The target was a toxin from an uncultured bacterium, possibly a single domain of it: MKYLDWDEKKNQKLISERGISFEEIKVAMESGKILDNFDHSNQTHYPGQKIMAVEINGYVYLVPYVEEKKKYFLKTIIPSRKATKKYLRR

The starting nanobody, numbered sequentially along its chain, was: QVQLVESGGGLVQPGGSLRLSCVDSRSILSGSVMNWYRQAPGKERELVAALTIYDTAEYADSVKGRFTISRDNAKNTVYLQMRDLKPEDTAVYYCNLFNWGTFKLVPWGQGTQVTVSS

This is the structural model for those sequences.
């Protein structure tokens, strides 16, 4: 079974700039707040990259990630008004 | 490709009970997070209950003490037992499952309607 990993420097930047952390994403996933899981639309520039839609406190975040041999590596966390409308508010 | 099938909804009086079922045609309940969401007309879809990866139950505040989530691995089924139903519980109820071993989401199906009227 593969573990979740991320760049801690990126994590600290996300915390300081967006008020959200990879740890919060992990907890939300463990609590069933995964709404969708799909391939990145731009496979030319992001080959093998997938995106997870995760809900935290009524808002949806897009979490690009890649699968590696022993881990899933989370790239960033994108707050998305469009995804919030798509998955929660329709 | 494989979707969960929700069932057990219906019309019930306030104070009544229903048990919803969610069937996973594969047998990958171990290592999964299992969830019930609901959506009433004109409202946001909301998480109602979850079995976490630690096999503990979590509930929305609006249903705590009234709803119970459980599973039966032998039947590949997740249940939502609803008691003391109120008009505000009227909604379409959906279930989904995320398996951590395969890292795959089994998306919700068409849902099952619960109507609490009178």
């Amino acid at each position: 079974m593969k573990y979740l990993d991320w760049d801690e420097k990126k994590n600290q930047k996300l915390i300081s700039e967006r008020g959200i952390s990879f740890e919060e994403i992990k907890v939300a996933m463990e609590s069933g707040k995964i709404l969708d899981n799909f391939d990145h639309s731009n496979q030319t520039h992001y080959p093998g990259q997938k995106i997870m839609a995760v809900e935290i406190n009524g808002y949806v975040y897009l979490v690009p990630y890649v699968e590696e041999k022993k881990k899933y590596f989370l790239k960033t966390i994108i707050p998305s008004r469009k995804a919030t409308k798509k998955y929660l508010r329709r | 490709q494989v979707q969960l099938v929700e069932s057990g909804g219906g019309l019930v009086q306030p104070g009544g009970s229903l048990r919803l079922s969610c069937v996973d045609s594969r047998s990958i309940l171990s290592g999964s997070v299992m969830n019930w969401y609901r959506q009433a007309p004109g409202k946001e879809r909301e998480l109602v209950a979850a079995l976490t990866i630690y096999d503990t139950a979590e509930y929305a505040d609006s249903v705590k003490g009234r709803f119970t989530i459980s599973r039966d691995n032998a039947k590949n089924t997740v249940y939502l037992q609803m008691r003391d139903l109120k008009p505000e519980d009227t909604a379409v109820y959906y279930c989904n499952l995320f398996n951590w071993g395969t890292f795959k989401l089994v998306p919700w199906g068409q849902g099952t309607q619960v109507t609490v009227s009178s």

All structures and outcomes here are a model's predictions, not laboratory measurements.

## Step 1: T56S and T102S

The binder's Thr56, in CDR2, had no stable contact with the target, and Thr102, in CDR3, only grazed the target's Tyr72. With serine at both, predicted binding was essentially unchanged, and the starting design remained the current lead. The serines behaved like the threonines, suggesting that neither lost methyl group had contributed much.

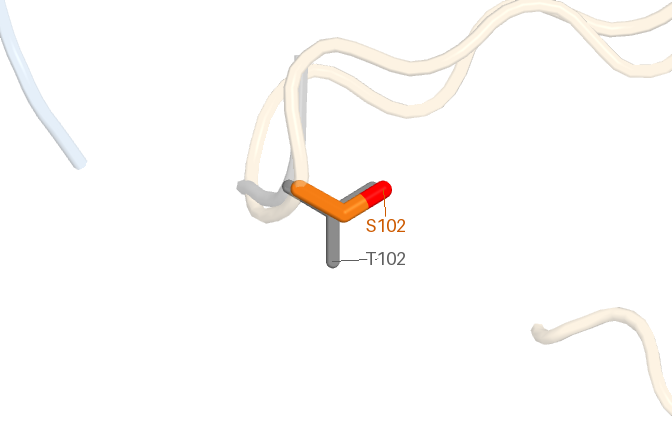
T102S, with the old side chain gray and the new one orange; target residues, blue in the close-ups, are too distant to appear here. Only one of the repeated predictions is pictured each time, with dashes for its possible hydrogen bonds; the discussion ignores those that don't recur across predictions.

## Step 2: N96G and F98Y

In CDR3, Asn96 hydrogen-bonded to the backbone of the target's Ile34, and Phe98 rested against that same residue. The pair brought a large predicted loss and was dropped. The model could no longer place the binder reliably. Glycine cannot make a side-chain hydrogen bond, and tyrosine adds a hydroxyl to a nonpolar contact, so either could have been responsible.

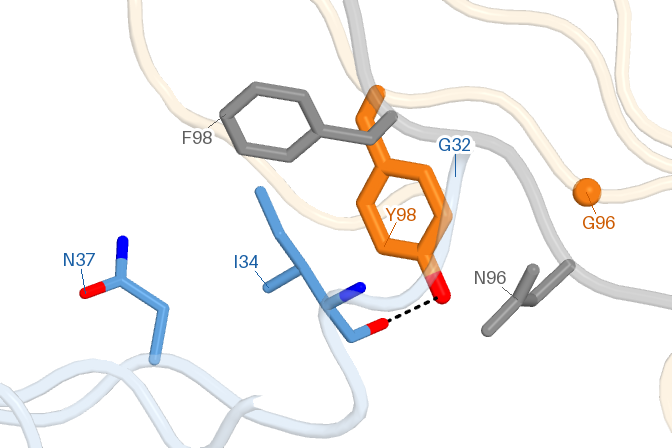
F98Y and N96G with the target's Gly32, Ile34 and Asn37.

## Step 3: T52L and L105Y

Thr52, in CDR2, brushed the target's Glu30 and Ser31, while Leu105, in CDR3, lay against its Asp36. This variant was far less likely to bind, by the model, and was discarded. No dependable binding mode emerged. Both replacements were larger, so crowding at either site was a plausible cause.

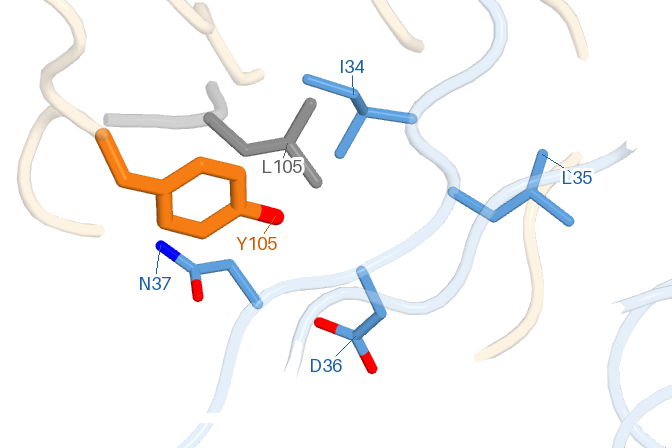
L105Y beside target residues Ile34 to Asn37.

## Step 4: F98M and F103K

Phe98 contacted the target's Ile34. Phe103, also in CDR3, sat among the target's Leu4, Met29, Met52, Tyr65 and Tyr72, and its backbone hydrogen-bonded to Asn37. The design was predicted to bind much worse and was set aside. Its position on the target was uncertain. Burying a charged lysine in that hydrophobic pocket would probably be costly, although the ring at 98 was lost too.

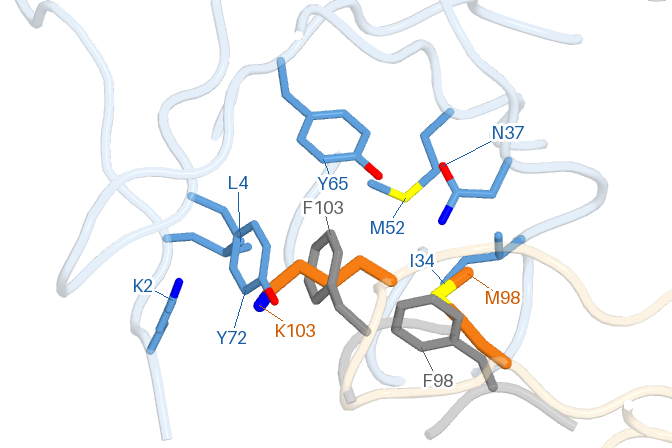
F103K and F98M, overlaid on the earlier pose, with target residues including Leu4, Ile34, Met52, Tyr65 and Tyr72.

## Step 5: T52A and F98Y

These substitutions replaced Thr52, lightly touching the target's Glu30 and Ser31, and Phe98, against its Ile34. A large predicted loss followed, with no reliable complex, and neither was kept. F98Y had now featured in two large losses, which raised suspicion of its hydroxyl, but each time it had a partner that could share the blame.

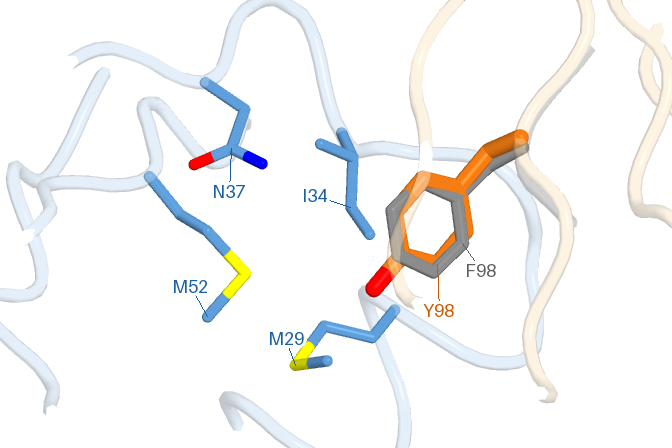
F98Y near the target's Met29, Ile34, Asn37 and Met52.

## Step 6: N35D and N96D

Asn35, in CDR1, touched the target's Gly32 and hydrogen-bonded to its backbone; Asn96 bonded to the backbone of Ile34. The model judged the double aspartate much less likely to bind, so the current lead stood. No trustworthy arrangement was found. Aspartate keeps asparagine's shape but lacks its hydrogen-bond donor, and negative charges would likely be poor partners for backbone carbonyls.

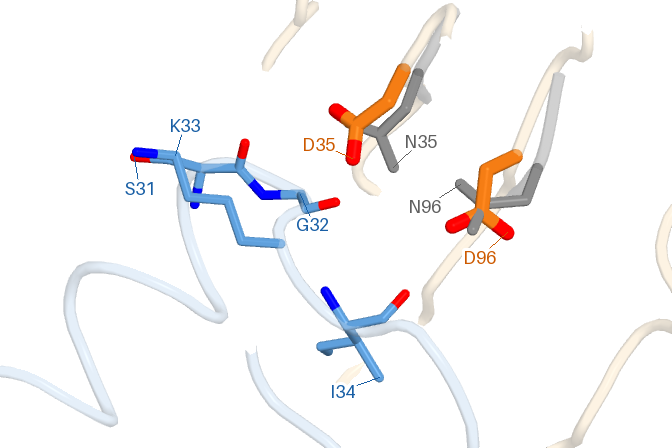
N35D and N96D, superimposed on the earlier pose, beside target residues Ser31 to Ile34.

## Step 7: V33T

Val33, in CDR1, lay across the target's Glu30, Ser31 and Gly32. Threonine gave a predicted gain, and the variant became the current lead. Thr33 kept the Glu30 and Gly32 contacts, while the binder's Thr52 settled against Ser31. Asn35 lost its close packing with Gly32, and the framework's Tyr37 lost a hydrogen bond to that residue's backbone. A hydroxyl may have suited this polar patch better than a methyl, though the contacts alone did not explain the gain.

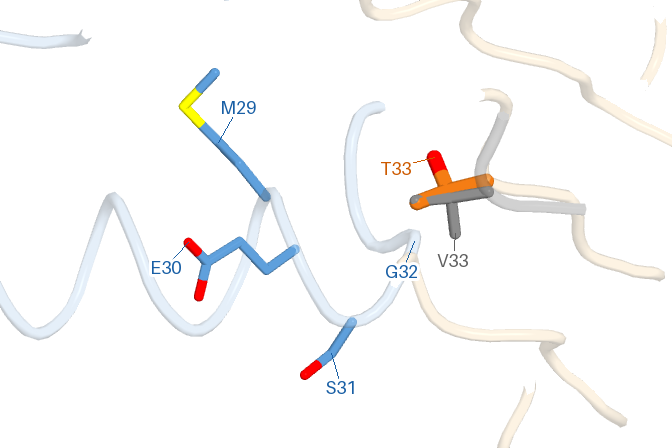
V33T against target residues Met29 to Gly32.

## Step 8: L105P

Leu105 leaned on the target's Asp36. With proline there, the binder was predicted to bind far worse, and the substitution was rejected. The model found no convincing complex. Proline shortens the side chain, removes the backbone NH and restricts the loop, so either lost packing or a distorted CDR3 could have accounted for this.

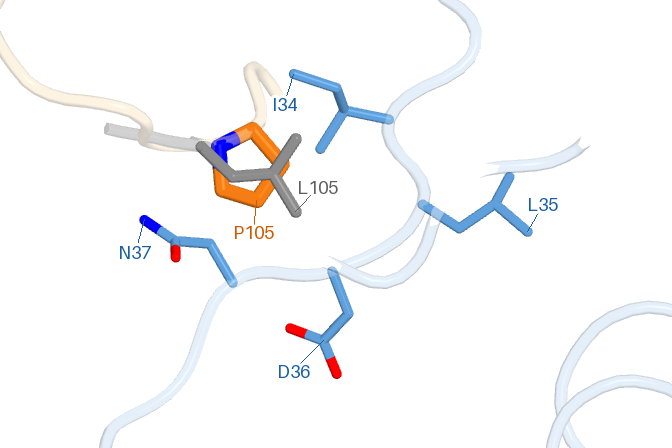
L105P next to the target's Ile34, Leu35, Asp36 and Asn37.

## Step 9: F103L and L105I

Phe103 occupied the target's hydrophobic pocket, and Leu105 met its Asp36. The result was a large predicted loss, leaving the current lead in place. Although both sites stayed hydrophobic, the binding mode became uncertain. Shape may therefore have mattered: leucine lacks the flat ring, and isoleucine branches closer to the backbone.

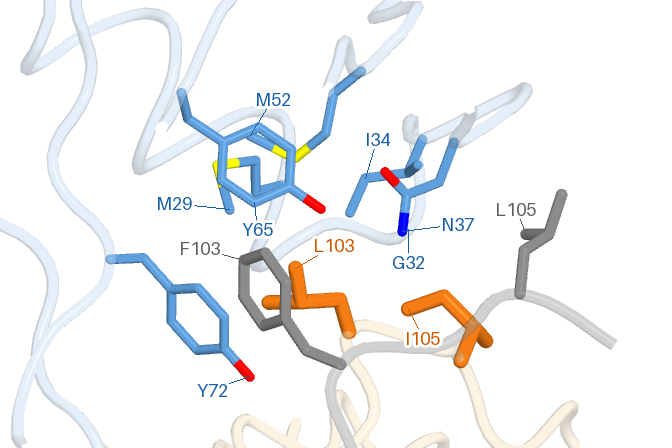
F103L and L105I with target residues including Ile34, Asn37, Met52, Tyr65 and Tyr72.

## Step 10: E58I and F98R

In the current lead, CDR2's Glu58 skimmed the target's Ser31 and Lys33, and Phe98 touched its Ile34 and Met52. By the model, this variant was far less likely to bind, and it went no further. It could not be positioned with confidence. Arginine brought charge to a nonpolar contact, while isoleucine removed an acid near Lys33; either might have hurt.

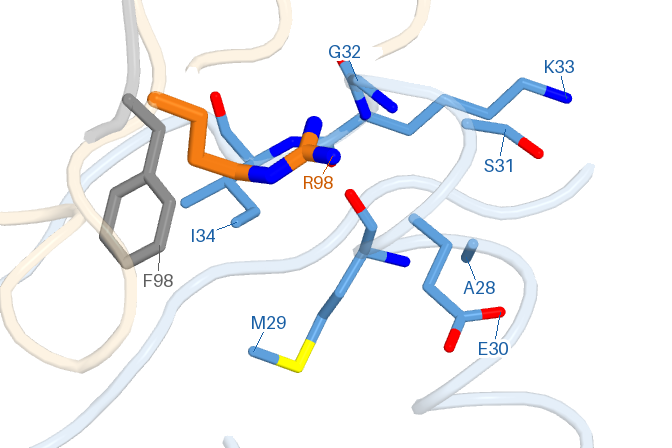
F98R, laid onto the earlier pose, alongside target residues Ala28 to Ile34.

## Step 11: W100L and F103L

Trp100, in CDR3, covered the target's Met1, Leu4, Met29 and Glu30, next to Phe103 in its pocket. The double leucine was predicted to bind worse and was not adopted.

Leu100 touched only Met29. Leu103 retained Met52, Tyr65, Tyr72 and the Asn37 hydrogen bond but no longer reached Leu4 or Met29. The binder's Phe98 shifted from Met52 to Met29, and the backbones of Gly101 and Thr102 formed hydrogen bonds with the target's Lys2 and Tyr72, respectively. These apparently could not make up for the hydrophobic surface the rings had covered.

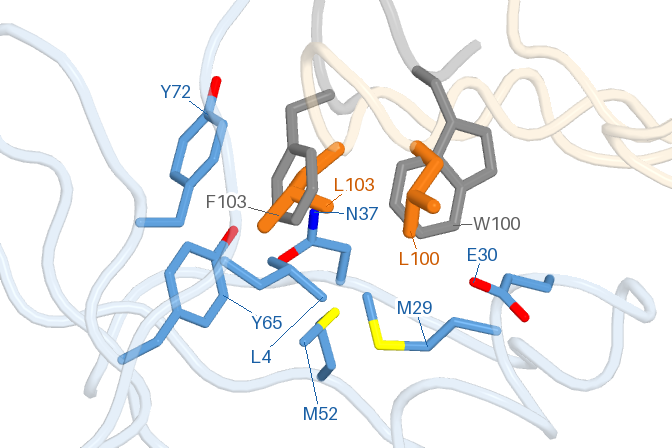
F103L and W100L with target residues including Leu4, Met29, Glu30, Met52, Tyr65 and Tyr72.

## Step 12: F98N and F103L

Phe98 lay against the target's Ile34 and Met52, and Phe103 filled the adjoining pocket. Replacing both produced a large predicted loss, and the pair was abandoned. No reliable complex remained. Since Leu103 had been compatible with a defined complex in step 11, the polar asparagine at 98 was a likely contributor, though it was not tested alone.

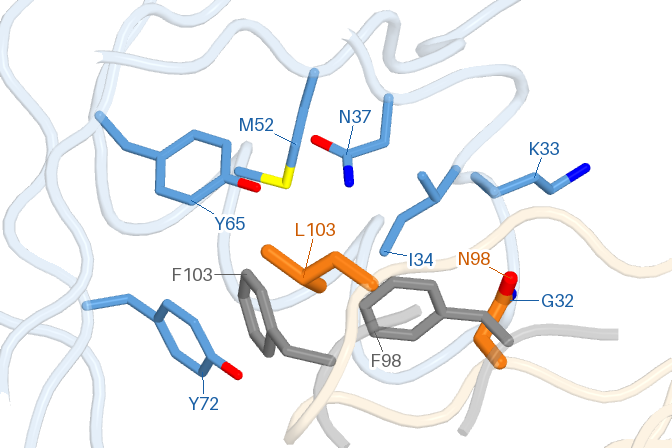
F103L and F98N near target residues including Ile34, Asn37, Met52, Tyr65 and Tyr72.

## Step 13: N35T and T56S

Asn35 hydrogen-bonded to the backbone of the target's Gly32, whereas Thr56 made no lasting contact. The variant was more likely to bind, by the model, and took over as the current lead with both substitutions. Thr35 preserved the hydrogen bond, and Ser56 stayed clear of the target. A compact, neutral donor may have fitted better at 35. T56S had been part of an uneventful pair in step 1, but the two effects were not separated here.

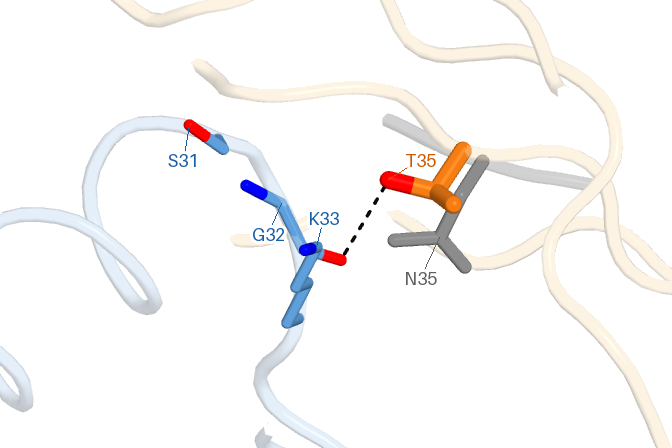
N35T beside the target's Ser31, Gly32 and Lys33.

## Step 14: A50I and T52D

In CDR2, Ala50 just reached the target's Ser31, and Thr52 sat against it. The new pair was predicted to bind much worse and was not retained. The model did not settle on a binding mode. Isoleucine may have crowded Ser31, or aspartate may have been repelled by the target's nearby Glu30.

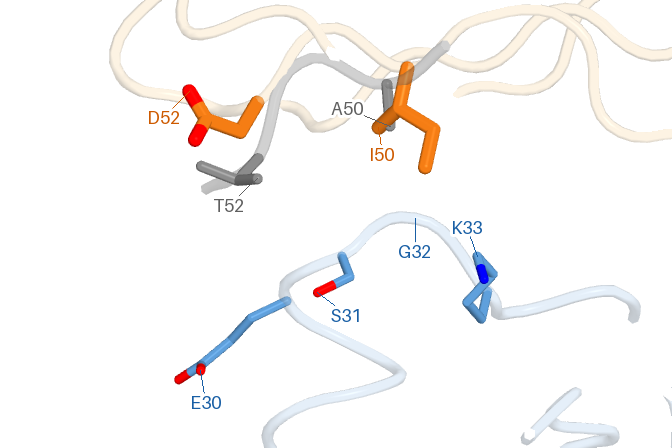
A50I and T52D facing target residues Glu30 to Lys33.

## Step 15: I53L and G101R

Ile53, in CDR2, touched the target's Glu30 and shared a backbone-to-backbone hydrogen bond with it. Gly101 had only marginal contact with the target's Met1. A predicted gain made this variant the current lead.

Leu53 kept both Glu30 interactions, and Arg101 now lay against Met1. The binder's Thr35 came into closer contact with Gly32, and the framework's Trp108 gained a hydrogen bond to the backbone of the target's Leu35. Arginine's long aliphatic stem may have added useful packing, but neither substitution could be credited alone.

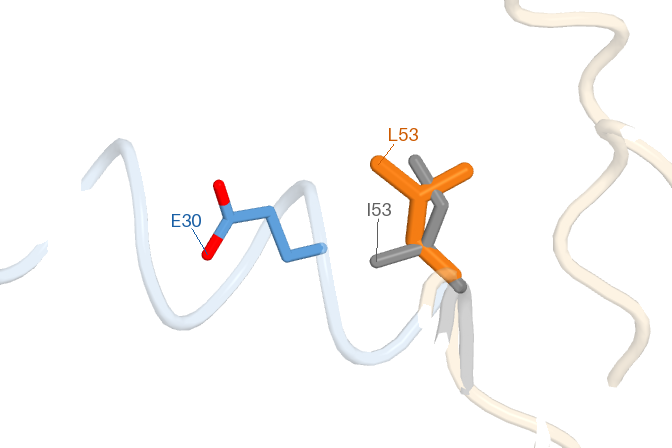
I53L next to the target's Glu30.

## Step 16: W100L

Trp100 spanned the target's Leu4, Met29 and Glu30. With leucine, the binder was much less likely to bind, by the model, so tryptophan stayed. Leu100 reached only Met29, while Thr35 lost its packing with Gly32 and Phe98 lost Met52. The broad indole ring probably both covered this surface and steadied neighboring contacts. The contacts did not show why the loss was larger than in step 11, which also included F103L but began from an earlier lead.

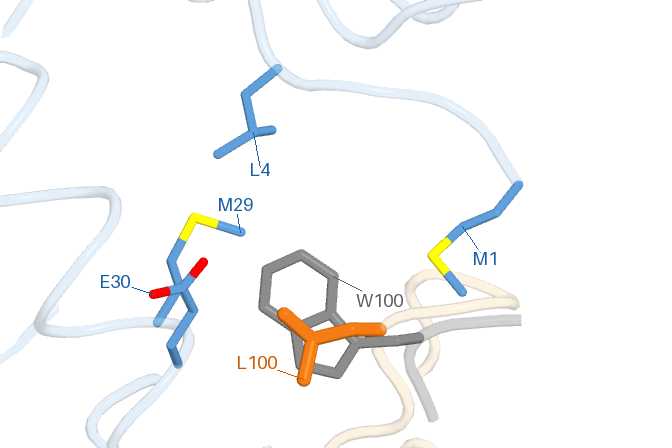
W100L with the target's Met1, Leu4, Met29 and Glu30.

## Step 17: T35S and V106A

Thr35 touched the target's Gly32 and hydrogen-bonded to its backbone; Val106, in CDR3, had no persistent target contact. The design was predicted to bind better and became the current lead. Ser35 kept both interactions, and Leu105 gained contact with the target's Leu35, although Thr33 lost Gly32 and Phe98 lost Met52. Trimming these side chains may have let the binder settle differently, but the contacts gave no clear explanation.

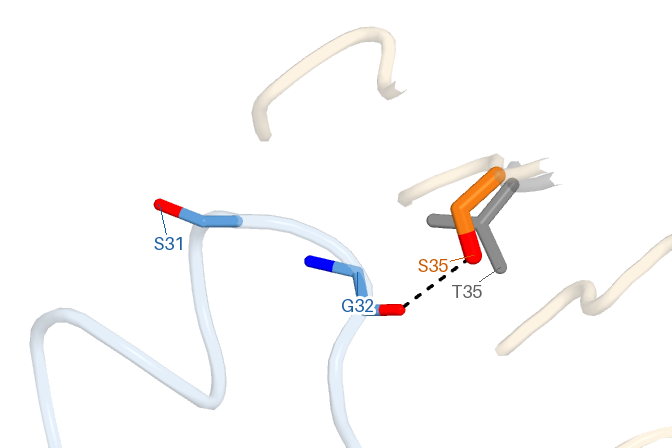
T35S beside the target's Ser31 and Gly32.

## The resulting design

The best design came from step 17 and carried V33T, N35S, I53L, T56S, G101R and V106A relative to the start. It had a confidently modelled interface and was predicted to bind far better than the starting nanobody.

Its sequence was: QVQLVESGGGLVQPGGSLRLSCVDSRSILSGSTMSWYRQAPGKERELVAALTLYDSAEYADSVKGRFTISRDNAKNTVYLQMRDLKPEDTAVYYCNLFNWRTFKLAPWGQGTQVTVSS

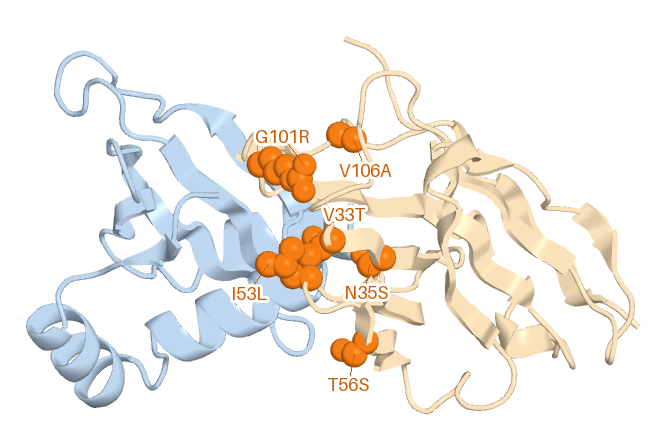
The whole final complex, with the target pale blue, the binder pale orange and side chains that differ from the start as orange spheres.

## What the predictions favored

The predictions favored large hydrophobic rings in CDR3: Trp100 over the target's Leu4, Met29 and Glu30, Phe103 in the pocket lined by Met52, Tyr65 and Tyr72, and Phe98 against Ile34. Leu105 was best left beside the target's Leu35 and Asp36. Every variant altering one of these positions lost ground, though only W100L and L105P were tested singly.

Along the target's Glu30 to Ile34, the model preferred compact, neutral polar side chains: threonine at binder positions 33 and 52, serine or threonine at 35, and asparagine at 96, with the last two positions hydrogen-bonding to the target's backbone. Leu53 and Tyr54 held Glu30, and Arg101 was accommodated against Met1.

The framework contributed too, though it was never varied. Tyr37 and Trp108 flanked the target's Leu35, Leu47 met Lys33, Glu44 formed a salt bridge with Arg89, and the backbone of Arg45 bonded to that of Leu88.

The predictions argued against shrinking the CDR3 rings and against proline at 105. On the weaker evidence of paired substitutions, they also disfavored charge at 98 or 103, aspartate at 35, 52 or 96, and extra bulk at 50 or 52.